The starting design is a 93-residue minibinder that rests its third and fourth helices and its C-terminal tail against the target, a YCII-related domain-containing protein from Alphaproteobacteria.

Target sequence: MALTAKYLFIVSMDVEPEYEDLFNDVYDREHVPNICKVPGVITAYRLKLEEAELSVGSRAANKSAETPQKYMAIYELERADIPGSDAWAAQAEIGLWSTKVRPHTLNRRHELRKIL

Starting design: SPVVEELRRIFEEPDPELRREFRELGAEEAHRELEGRFRAALEEGERSGDDAAARAASGALSREMIRAAARLVEEEGASTEIVSLALNLDHDI

Co-folded model of the target and the binder:
Amino acid sequence: MALTAKYLFIVSMDVEPEYEDLFNDVYDREHVPNICKVPGVITAYRLKLEEAELSVGSRAANKSAETPQKYMAIYELERADIPGSDAWAAQAEIGLWSTKVRPHTLNRRHELRKIL
Amino acid sequence: SPVVEELRRIFEEPDPELRREFRELGAEEAHRELEGRFRAALEEGERSGDDAAARAASGALSREMIRAAARLVEEEGASTEIVSLALNLDHDI
Repeated sequence: MALTAKYLFIVSMDVEPEYEDLFNDVYDREHVPNICKVPGVITAYRLKLEEAELSVGSRAANKSAETPQKYMAIYELERADIPGSDAWAAQAEIGLWSTKVRPHTLNRRHELRKIL
Repeated sequence: SPVVEELRRIFEEPDPELRREFRELGAEEAHRELEGRFRAALEEGERSGDDAAARAASGALSREMIRAAARLVEEEGASTEIVSLALNLDHDI
């Protein structure tokens, strides 16, 4: 059966600097593949905020007290309830992610959006 | 509606009309209520000294809230913001 993405689940976070290499390695090698085993998860993307003084804009004139999180993961979902499923919880607790990485993550934010 | 029955089961109080009014209040008030229940579960765990049980109960409540909110989105046309609010109460997702 073909799966059709209807929602994006967006997870943003920072990580303690000394754990950044472990974070990226475990996220890519373990956590994303495990979450993609959850029924209704179609695919995932990991993203990193490009760190730059942009040559095309006045970054100094647009100062903000808060910066967006450096890392983001986006999951294409068939249904809105998938992040609340038991299957998701089970996969999210497997391995090094839950024990060695998650405790060192910061500023975690979750968002669900519907694909038009 | 199965969505209404599911939500009532999760949030039911002795007064069903209060549950219905809560649902009709919108995303910001729903967020405050969900956050309050999550925090109450954590505080009870801290008071009792059984942190693992409290965390498990809070996680189970959070997942039920997420699924109930998702049914409102899919079946009743509610904003996905209600699901986002529920998701942000659980740091372990």

Helix 3 lies across the target's Tyr7 and the stretch from Ala80 to Ala89. Helix 4 follows the target strand around His110 and Leu112, and the tail reaches the target's Phe9, Trp88, Arg102 and Arg108.

Every structure and binding verdict here is computed, not measured. Each mutant alters the binder and is compared with the incumbent, the best design up to that point.

## Mutant 1

Asn88 hydrogen-bonds to the backbone of target His110, while the terminal Ile93 nestles against target Phe9, Trp88 and His110. True or false: N88E/I93A strengthens predicted binding.

Result: False; predicted binding is far weaker, and no reliable complex emerges. Alanine probably leaves the aromatic patch uncovered, though the new charge at 88 may also matter.

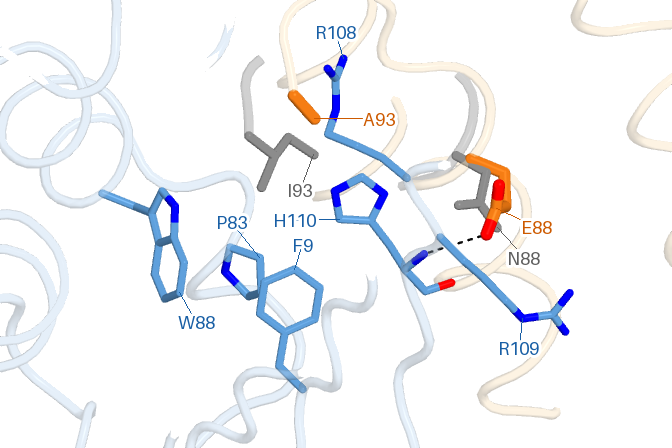
I93A and N88E near target Phe9, Trp88 and His110, with old side chains gray, new ones orange and target residues blue. Dashes in these pictures mark polar contacts in a single prediction; some don't hold up in repeat predictions, and the text doesn't count them.

## Mutant 2

In helix 3, Arg67 hydrogen-bonds to the backbone of target Gly84, and Val73 touches target Tyr7. Is R67Q/V73I likely to make the binder stickier?

Result: No, likely far less sticky, with no dependable placement. Glutamine may not reproduce arginine's bond, or isoleucine may crowd the tyrosine.

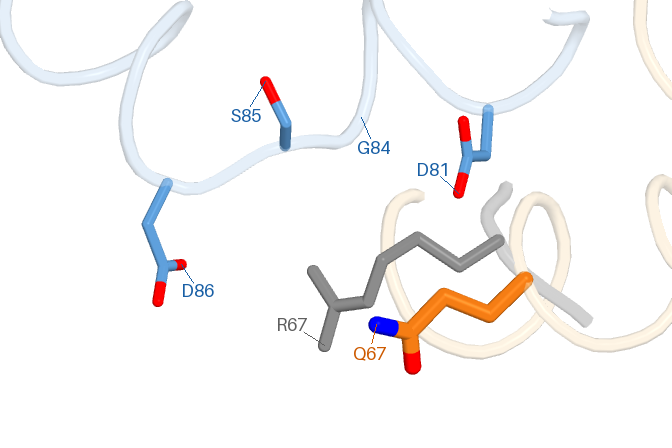
R67Q beside target Asp81, Gly84 and Asp86.

## Mutant 3

Pro14 and Arg20 sit in helix 1, off the interface. In helix 4, Ser84 hydrogen-bonds to the backbone of target Leu112. Claim: P14V/R20E/S84T binds better than the incumbent. Agree or disagree?

Result: Agree, it is predicted to bind better and becomes the incumbent. Thr84 keeps the bond and also touches target Glu111. Its extra methyl group plausibly helps, though the helix 1 mutations may contribute.

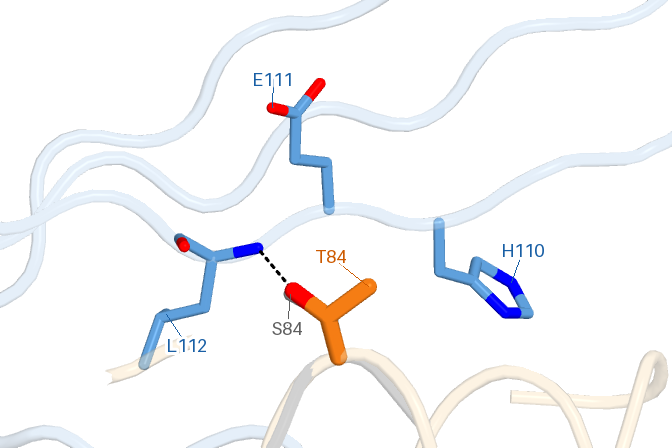
S84T beside target Glu111 and Leu112.

## Mutant 4

Asp15 lies off the interface in helix 1, while Ile93 covers target Phe9, Trp88 and His110. True or false: D15N/I93L strengthens predicted binding.

Result: False; predicted binding weakens. Leu93 retains target His110 and a main-chain bond to Arg108, but loses Phe9 and Trp88. Side-chain shape seems to matter beyond hydrophobicity.

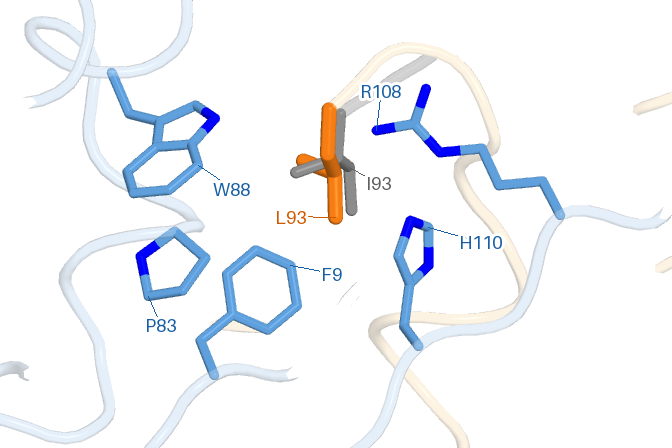
I93L near target Phe9, Trp88 and His110.

## Mutant 5

Arg67 bonds to target Gly84. Glu74 touches target Tyr7 and bonds to the Ala80 backbone, and the tail's Asp90 grazes target His110. Is R67K/E74D/D90E likely to make the binder stickier?

Result: No, likely less sticky. Lys67 loses the hydrogen bond. Asp74 bonds to target Tyr7 and Ala80 but lies less closely against them, and Glu90 remains peripheral. Preserving charge apparently does not preserve fit.

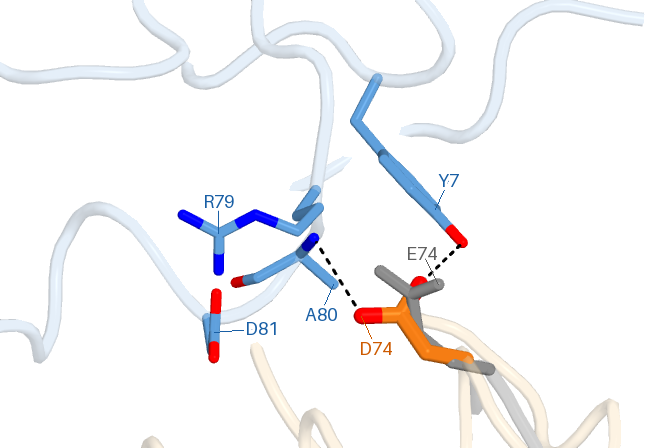
E74D among target Tyr7, Ala80 and Asp81.

## Mutant 6

Thr84 meets target Glu111 and Leu112, while His91 and Ile93 bond through their main chains to target Arg108. Claim: T84S/H91D/I93V binds better than the incumbent. Agree or disagree?

Result: Disagree; it is predicted to bind worse. Asp91 and Val93 keep their predecessors' contacts, but Ser84 loses target Glu111. This fits a role for threonine's methyl without isolating it.

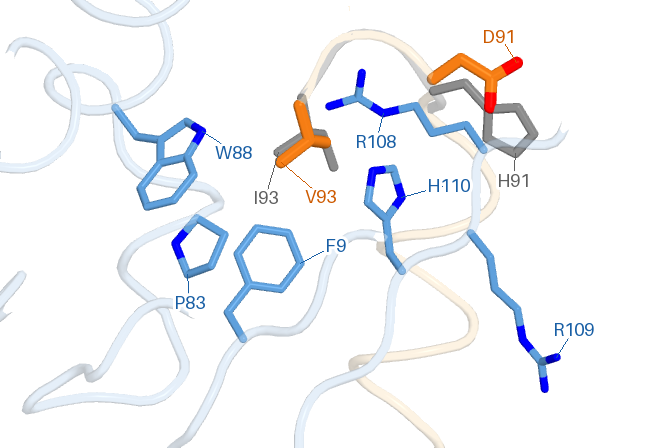
I93V and H91D near target Phe9, Trp88 and Arg108.

## Mutant 7

Ile66 touches target Gly84, and Ala70 sits against target Ala80 and Asp81. Leu87 in helix 4 lies among target Phe9, Pro83 and His110. True or false: I66L/A70D/L87R strengthens predicted binding.

Result: False; predicted binding is far weaker, and the pose is uncertain. Arginine probably puts charge into a largely nonpolar site, and Asp70 may repel target Asp81.

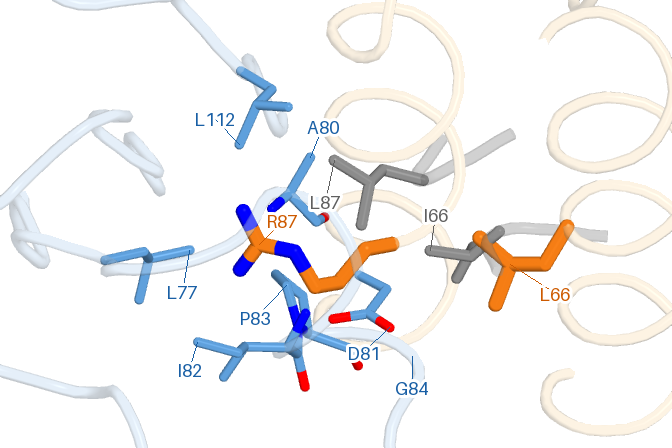
L87R and I66L near target Pro83, Gly84 and Leu112, with the mutant overlaid on the earlier pose.

## Mutant 8

Glu74 meets target Tyr7 and Ala80, and Leu87 reaches target Phe9, Pro83 and His110. Is E74N/L87V likely to make the binder stickier?

Result: No, likely far less sticky, with no trustworthy complex. Both side chains are shorter, so either may fall short of its partners.

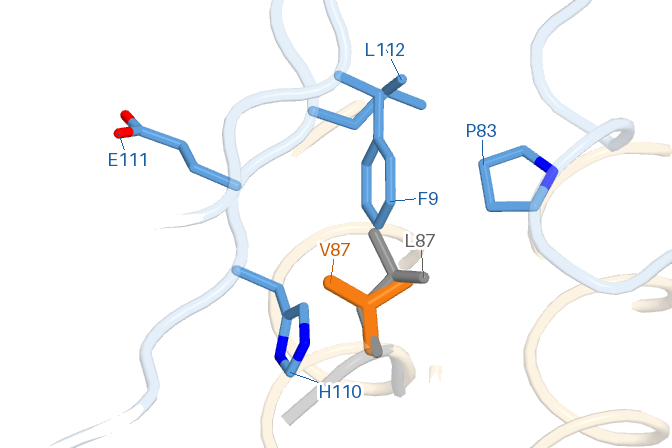
L87V near target Phe9, Pro83 and His110.

## Mutant 9

Glu74 bonds to target Ala80, Leu87 touches target Phe9 and Pro83, and Asn88 bonds to target His110. Claim: E74M/L87I/N88P binds better than the incumbent. Agree or disagree?

Result: Disagree; it is predicted to bind far worse and cannot be placed reliably. Methionine and proline lack the polar groups they replace, and proline may also distort helix 4.

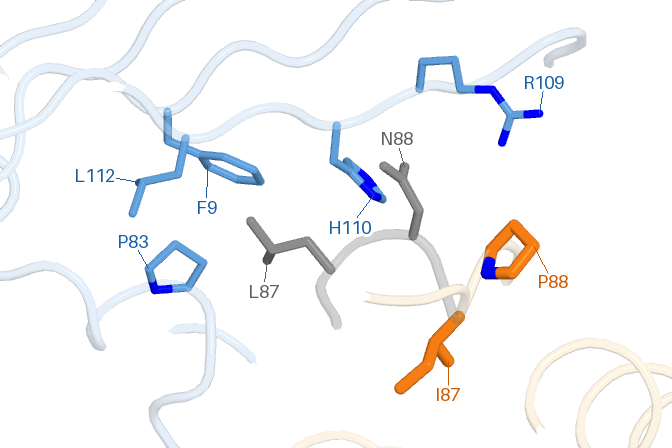
L87I and N88P near target Phe9 and His110, with the mutant overlaid on the earlier pose.

## Mutant 10

Ser58 in helix 3 has no consistent target partner, and Asp90 only brushes target His110. True or false: S58Y/D90N strengthens predicted binding.

Result: True, predicted binding improves greatly, and this becomes the incumbent. Neither position gains a contact. Elsewhere, Thr80 gains contact with target Lys114, while Arg63 loses its salt bridge to target Asp86. These shifts do not explain so large a gain; an indirect effect on the binder's conformation is possible.

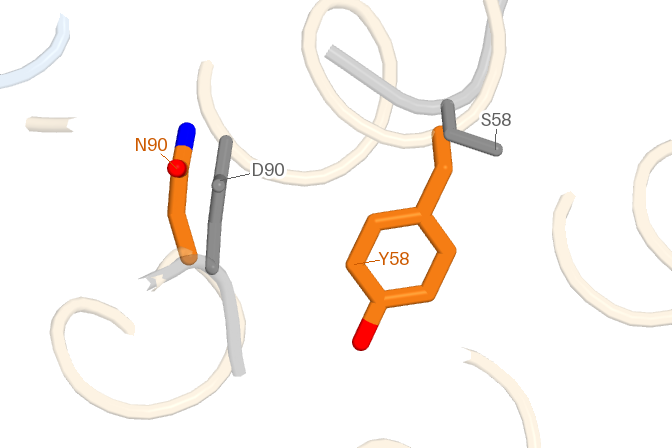
D90N and S58Y, with no target residue close enough to draw.

## Mutant 11

Thr84 meets target Glu111 and Leu112, and Ile93 occupies the target's aromatic patch. Is T84N/I93V likely to make the binder stickier?

Result: No, likely less sticky. Asn84 keeps both partners, but Val93 disengages from the target. Valine stayed in place in mutant 6, so its hold may simply be less dependable.

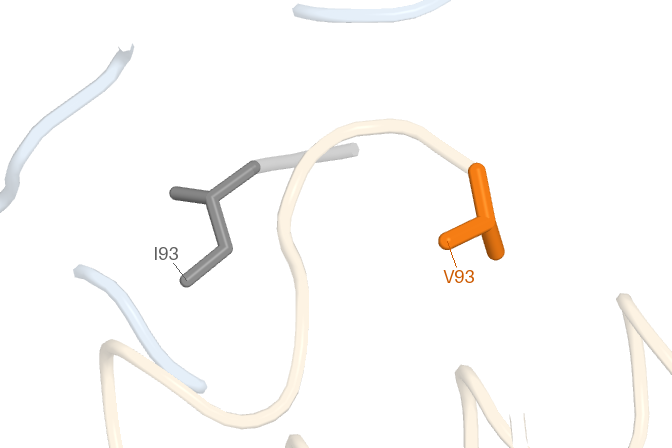
I93V with the old binder overlaid on the new pose and no target residue close enough to draw.

## Mutant 12

Ala70 lies against target Ala80 and Asp81, and Ile93 against target Phe9, Trp88 and His110. Claim: A70S/I93F binds better than the incumbent. Agree or disagree?

Result: Disagree; it is predicted to bind far worse. Ser70 adds hydrogen bonds to the target backbone, and Phe93 additionally reaches target Pro83. However, Phe93 lacks the bond to target Arg108, and Glu74 loses one to target Tyr7. The larger side chains may shift the fit.

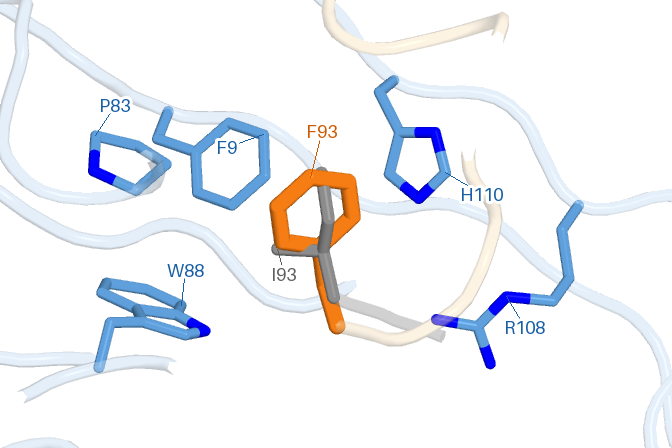
I93F among target Phe9, Pro83, Trp88 and His110.

## Mutant 13

In the tail, Asn90 skims target His110, while Asp92 forms a salt bridge and a main-chain hydrogen bond with target Arg102. True or false: N90G/D92E strengthens predicted binding.

Result: False; predicted binding weakens. Gly90 makes no contact, Glu92 loses both links, and Ile93 leaves target Trp88. Glycine's flexibility and glutamate's extra length could each unsettle the tail.

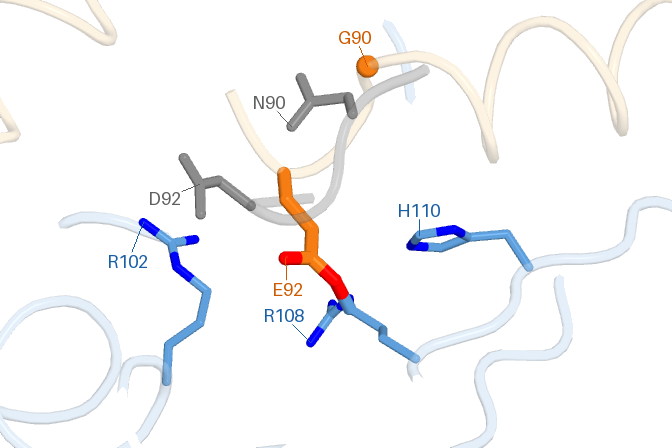
D92E and N90G near target Arg102, Arg108 and His110.

## Mutant 14

Arg67 bonds to target Gly84, and Glu74 now bonds to both target Tyr7 and Ala80. Is R67H/E74D likely to make the binder stickier?

Result: No, likely far less sticky. His67 keeps the bond but leans toward target Asp81, and Asp74 retains only its bond to target Tyr7. Again, the shorter pair seems to fit less snugly.

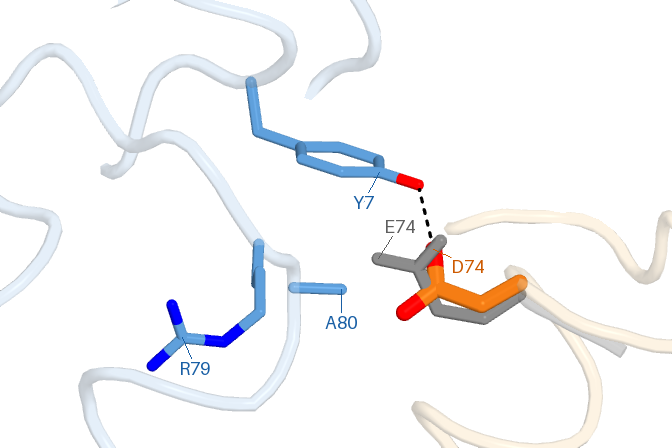
E74D near target Tyr7, Arg79 and Ala80.

## Mutant 15

Val83 rests against target Leu112, and Thr84 bonds to that residue's backbone and touches target Glu111. Claim: V83G/T84S binds better than the incumbent. Agree or disagree?

Result: Disagree; it is predicted to bind far worse, with no credible pose. Earlier designs dock with Ser84, so suspicion falls on glycine, which removes a hydrophobic side chain and tends to destabilize helices.

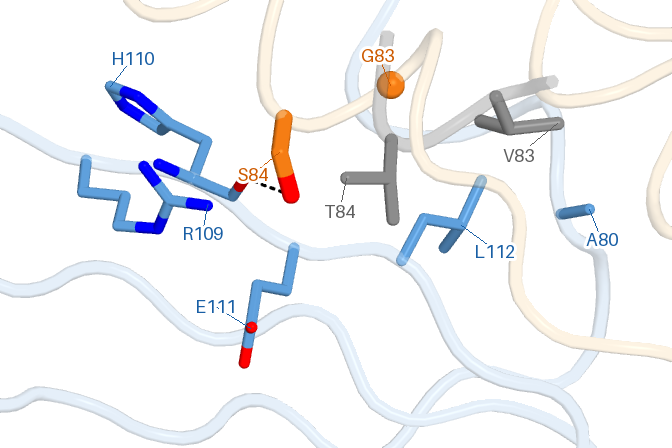
T84S and V83G near target Glu111 and Leu112.

## Mutant 16

Arg67 bonds to target Gly84, Thr84 bonds to target Leu112, and Asn90 grazes target His110. True or false: R67D/T84N/N90S strengthens predicted binding.

Result: False; predicted binding is far weaker, and the placement is unresolved. Mutant 11 docks with Asn84, so a likelier cause is Asp67, a negative charge near target Asp81 and Asp86.

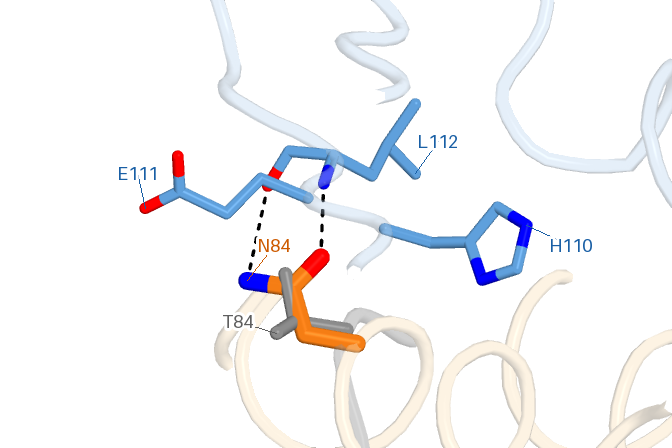
T84N beside target His110, Glu111 and Leu112.

## Mutant 17

Leu87 touches target Phe9, Pro83 and His110, Asn90 brushes target His110, and His91 bonds to target Arg108. Is L87I/N90I/H91V likely to make the binder stickier?

Result: No, likely far less sticky. Ile87 loses target Pro83, Ile90 makes no contact, and Val91 loses its bond. The unchanged Asn88 also lets go of target His110, suggesting that these beta-branched residues reshape the helix end and tail.

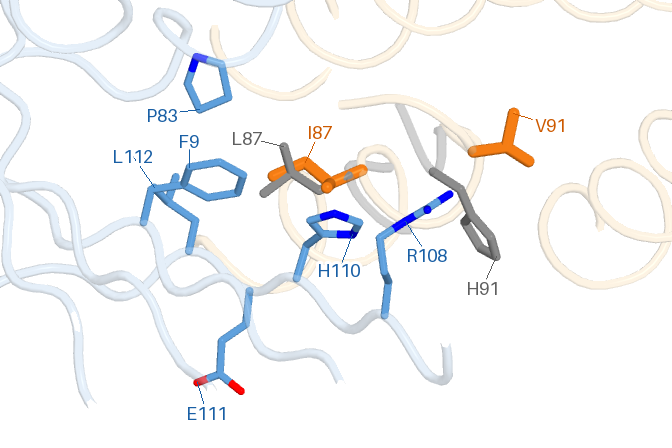
L87I and H91V near target Phe9, Pro83, Arg108 and His110.

## Mutant 18

Arg67 bonds to target Gly84, Asp92 pairs with target Arg102, and Ile93 covers the target's aromatic patch. Claim: R67L/D92E/I93L binds better than the incumbent. Agree or disagree?

Result: Disagree; it is predicted to bind worse. Leu67 touches target Gly84 without bonding, Glu92 loses the salt bridge and approaches target Glu93, and Leu93 again misses target Phe9 and Trp88. Each loss could contribute.

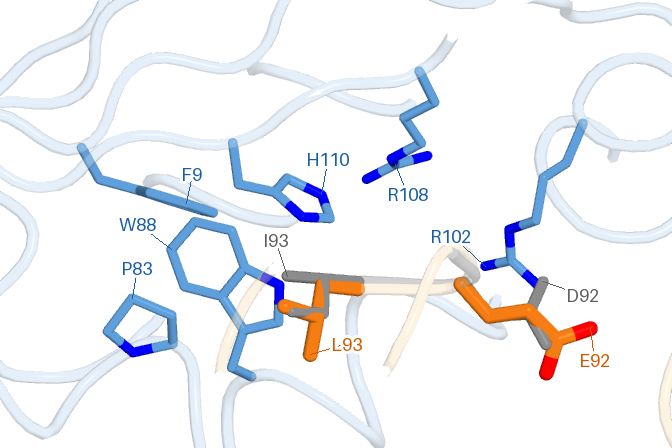
I93L and D92E near target Phe9, Trp88 and Arg102.

## Mutant 19

Ala70 sits against target Ala80 and Asp81, while Glu74 bonds to target Tyr7 and Ala80. True or false: A70V/E74M strengthens predicted binding.

Result: False; predicted binding is far weaker. Val70 keeps its partners, but Met74 loses both bonds, and Val73 comes away from target Tyr7. Valine's bulk may push helix 3 outward while methionine fails to anchor it.

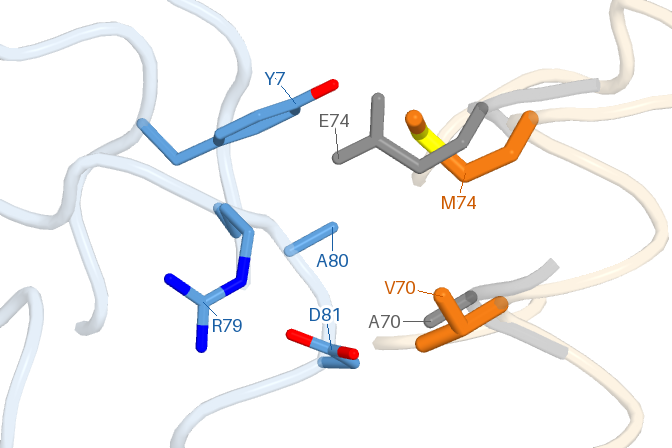
A70V and E74M near target Tyr7, Ala80 and Asp81.

## What this target wants

The best design is mutant 10, which carries P14V/R20E/S58Y/S84T/D90N. It has a confidently modelled interface and is predicted to bind far better than the start.

Final design: SPVVEELRRIFEEVDPELREEFRELGAEEAHRELEGRFRAALEEGERSGDDAAARAAYGALSREMIRAAARLVEEEGASTEIVTLALNLNHDI

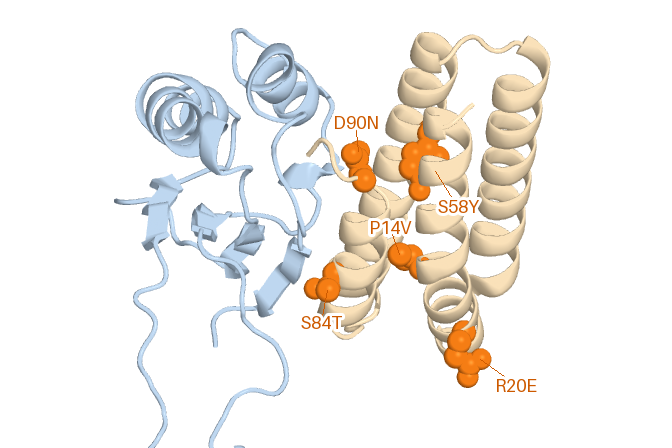
The final complex, with the target pale blue, the binder pale orange and side chains that differ from the start as orange spheres.

Every mutant combines mutations, so preferences at single positions remain inferences. In helix 3, the predictions favor a long, hydrogen-bonding Arg67 at target Gly84, a small Ala70 against target Ala80 and Asp81, and Glu74 bridging target Tyr7 and Ala80. Ile66 and Val73 add nonpolar contact.

In helix 4, they favor Thr80, Thr84 and Asn88 bonding to the target strand's backbone, with hydrophobic Val83 on target Leu112 and Leu87 against target Phe9 and Pro83. In the tail, they favor the short acid Asp92 at target Arg102 and Ile93 on the aromatic patch. Tyr58 and Asn90 are favored as a pair, for unclear reasons.

The predictions argue against acids at binder positions 67 and 70, charge at 87, and glycine or proline in helix 4. They also discourage look-alike swaps at 74, 87, 92 and 93, where length and branching appear to matter alongside chemistry.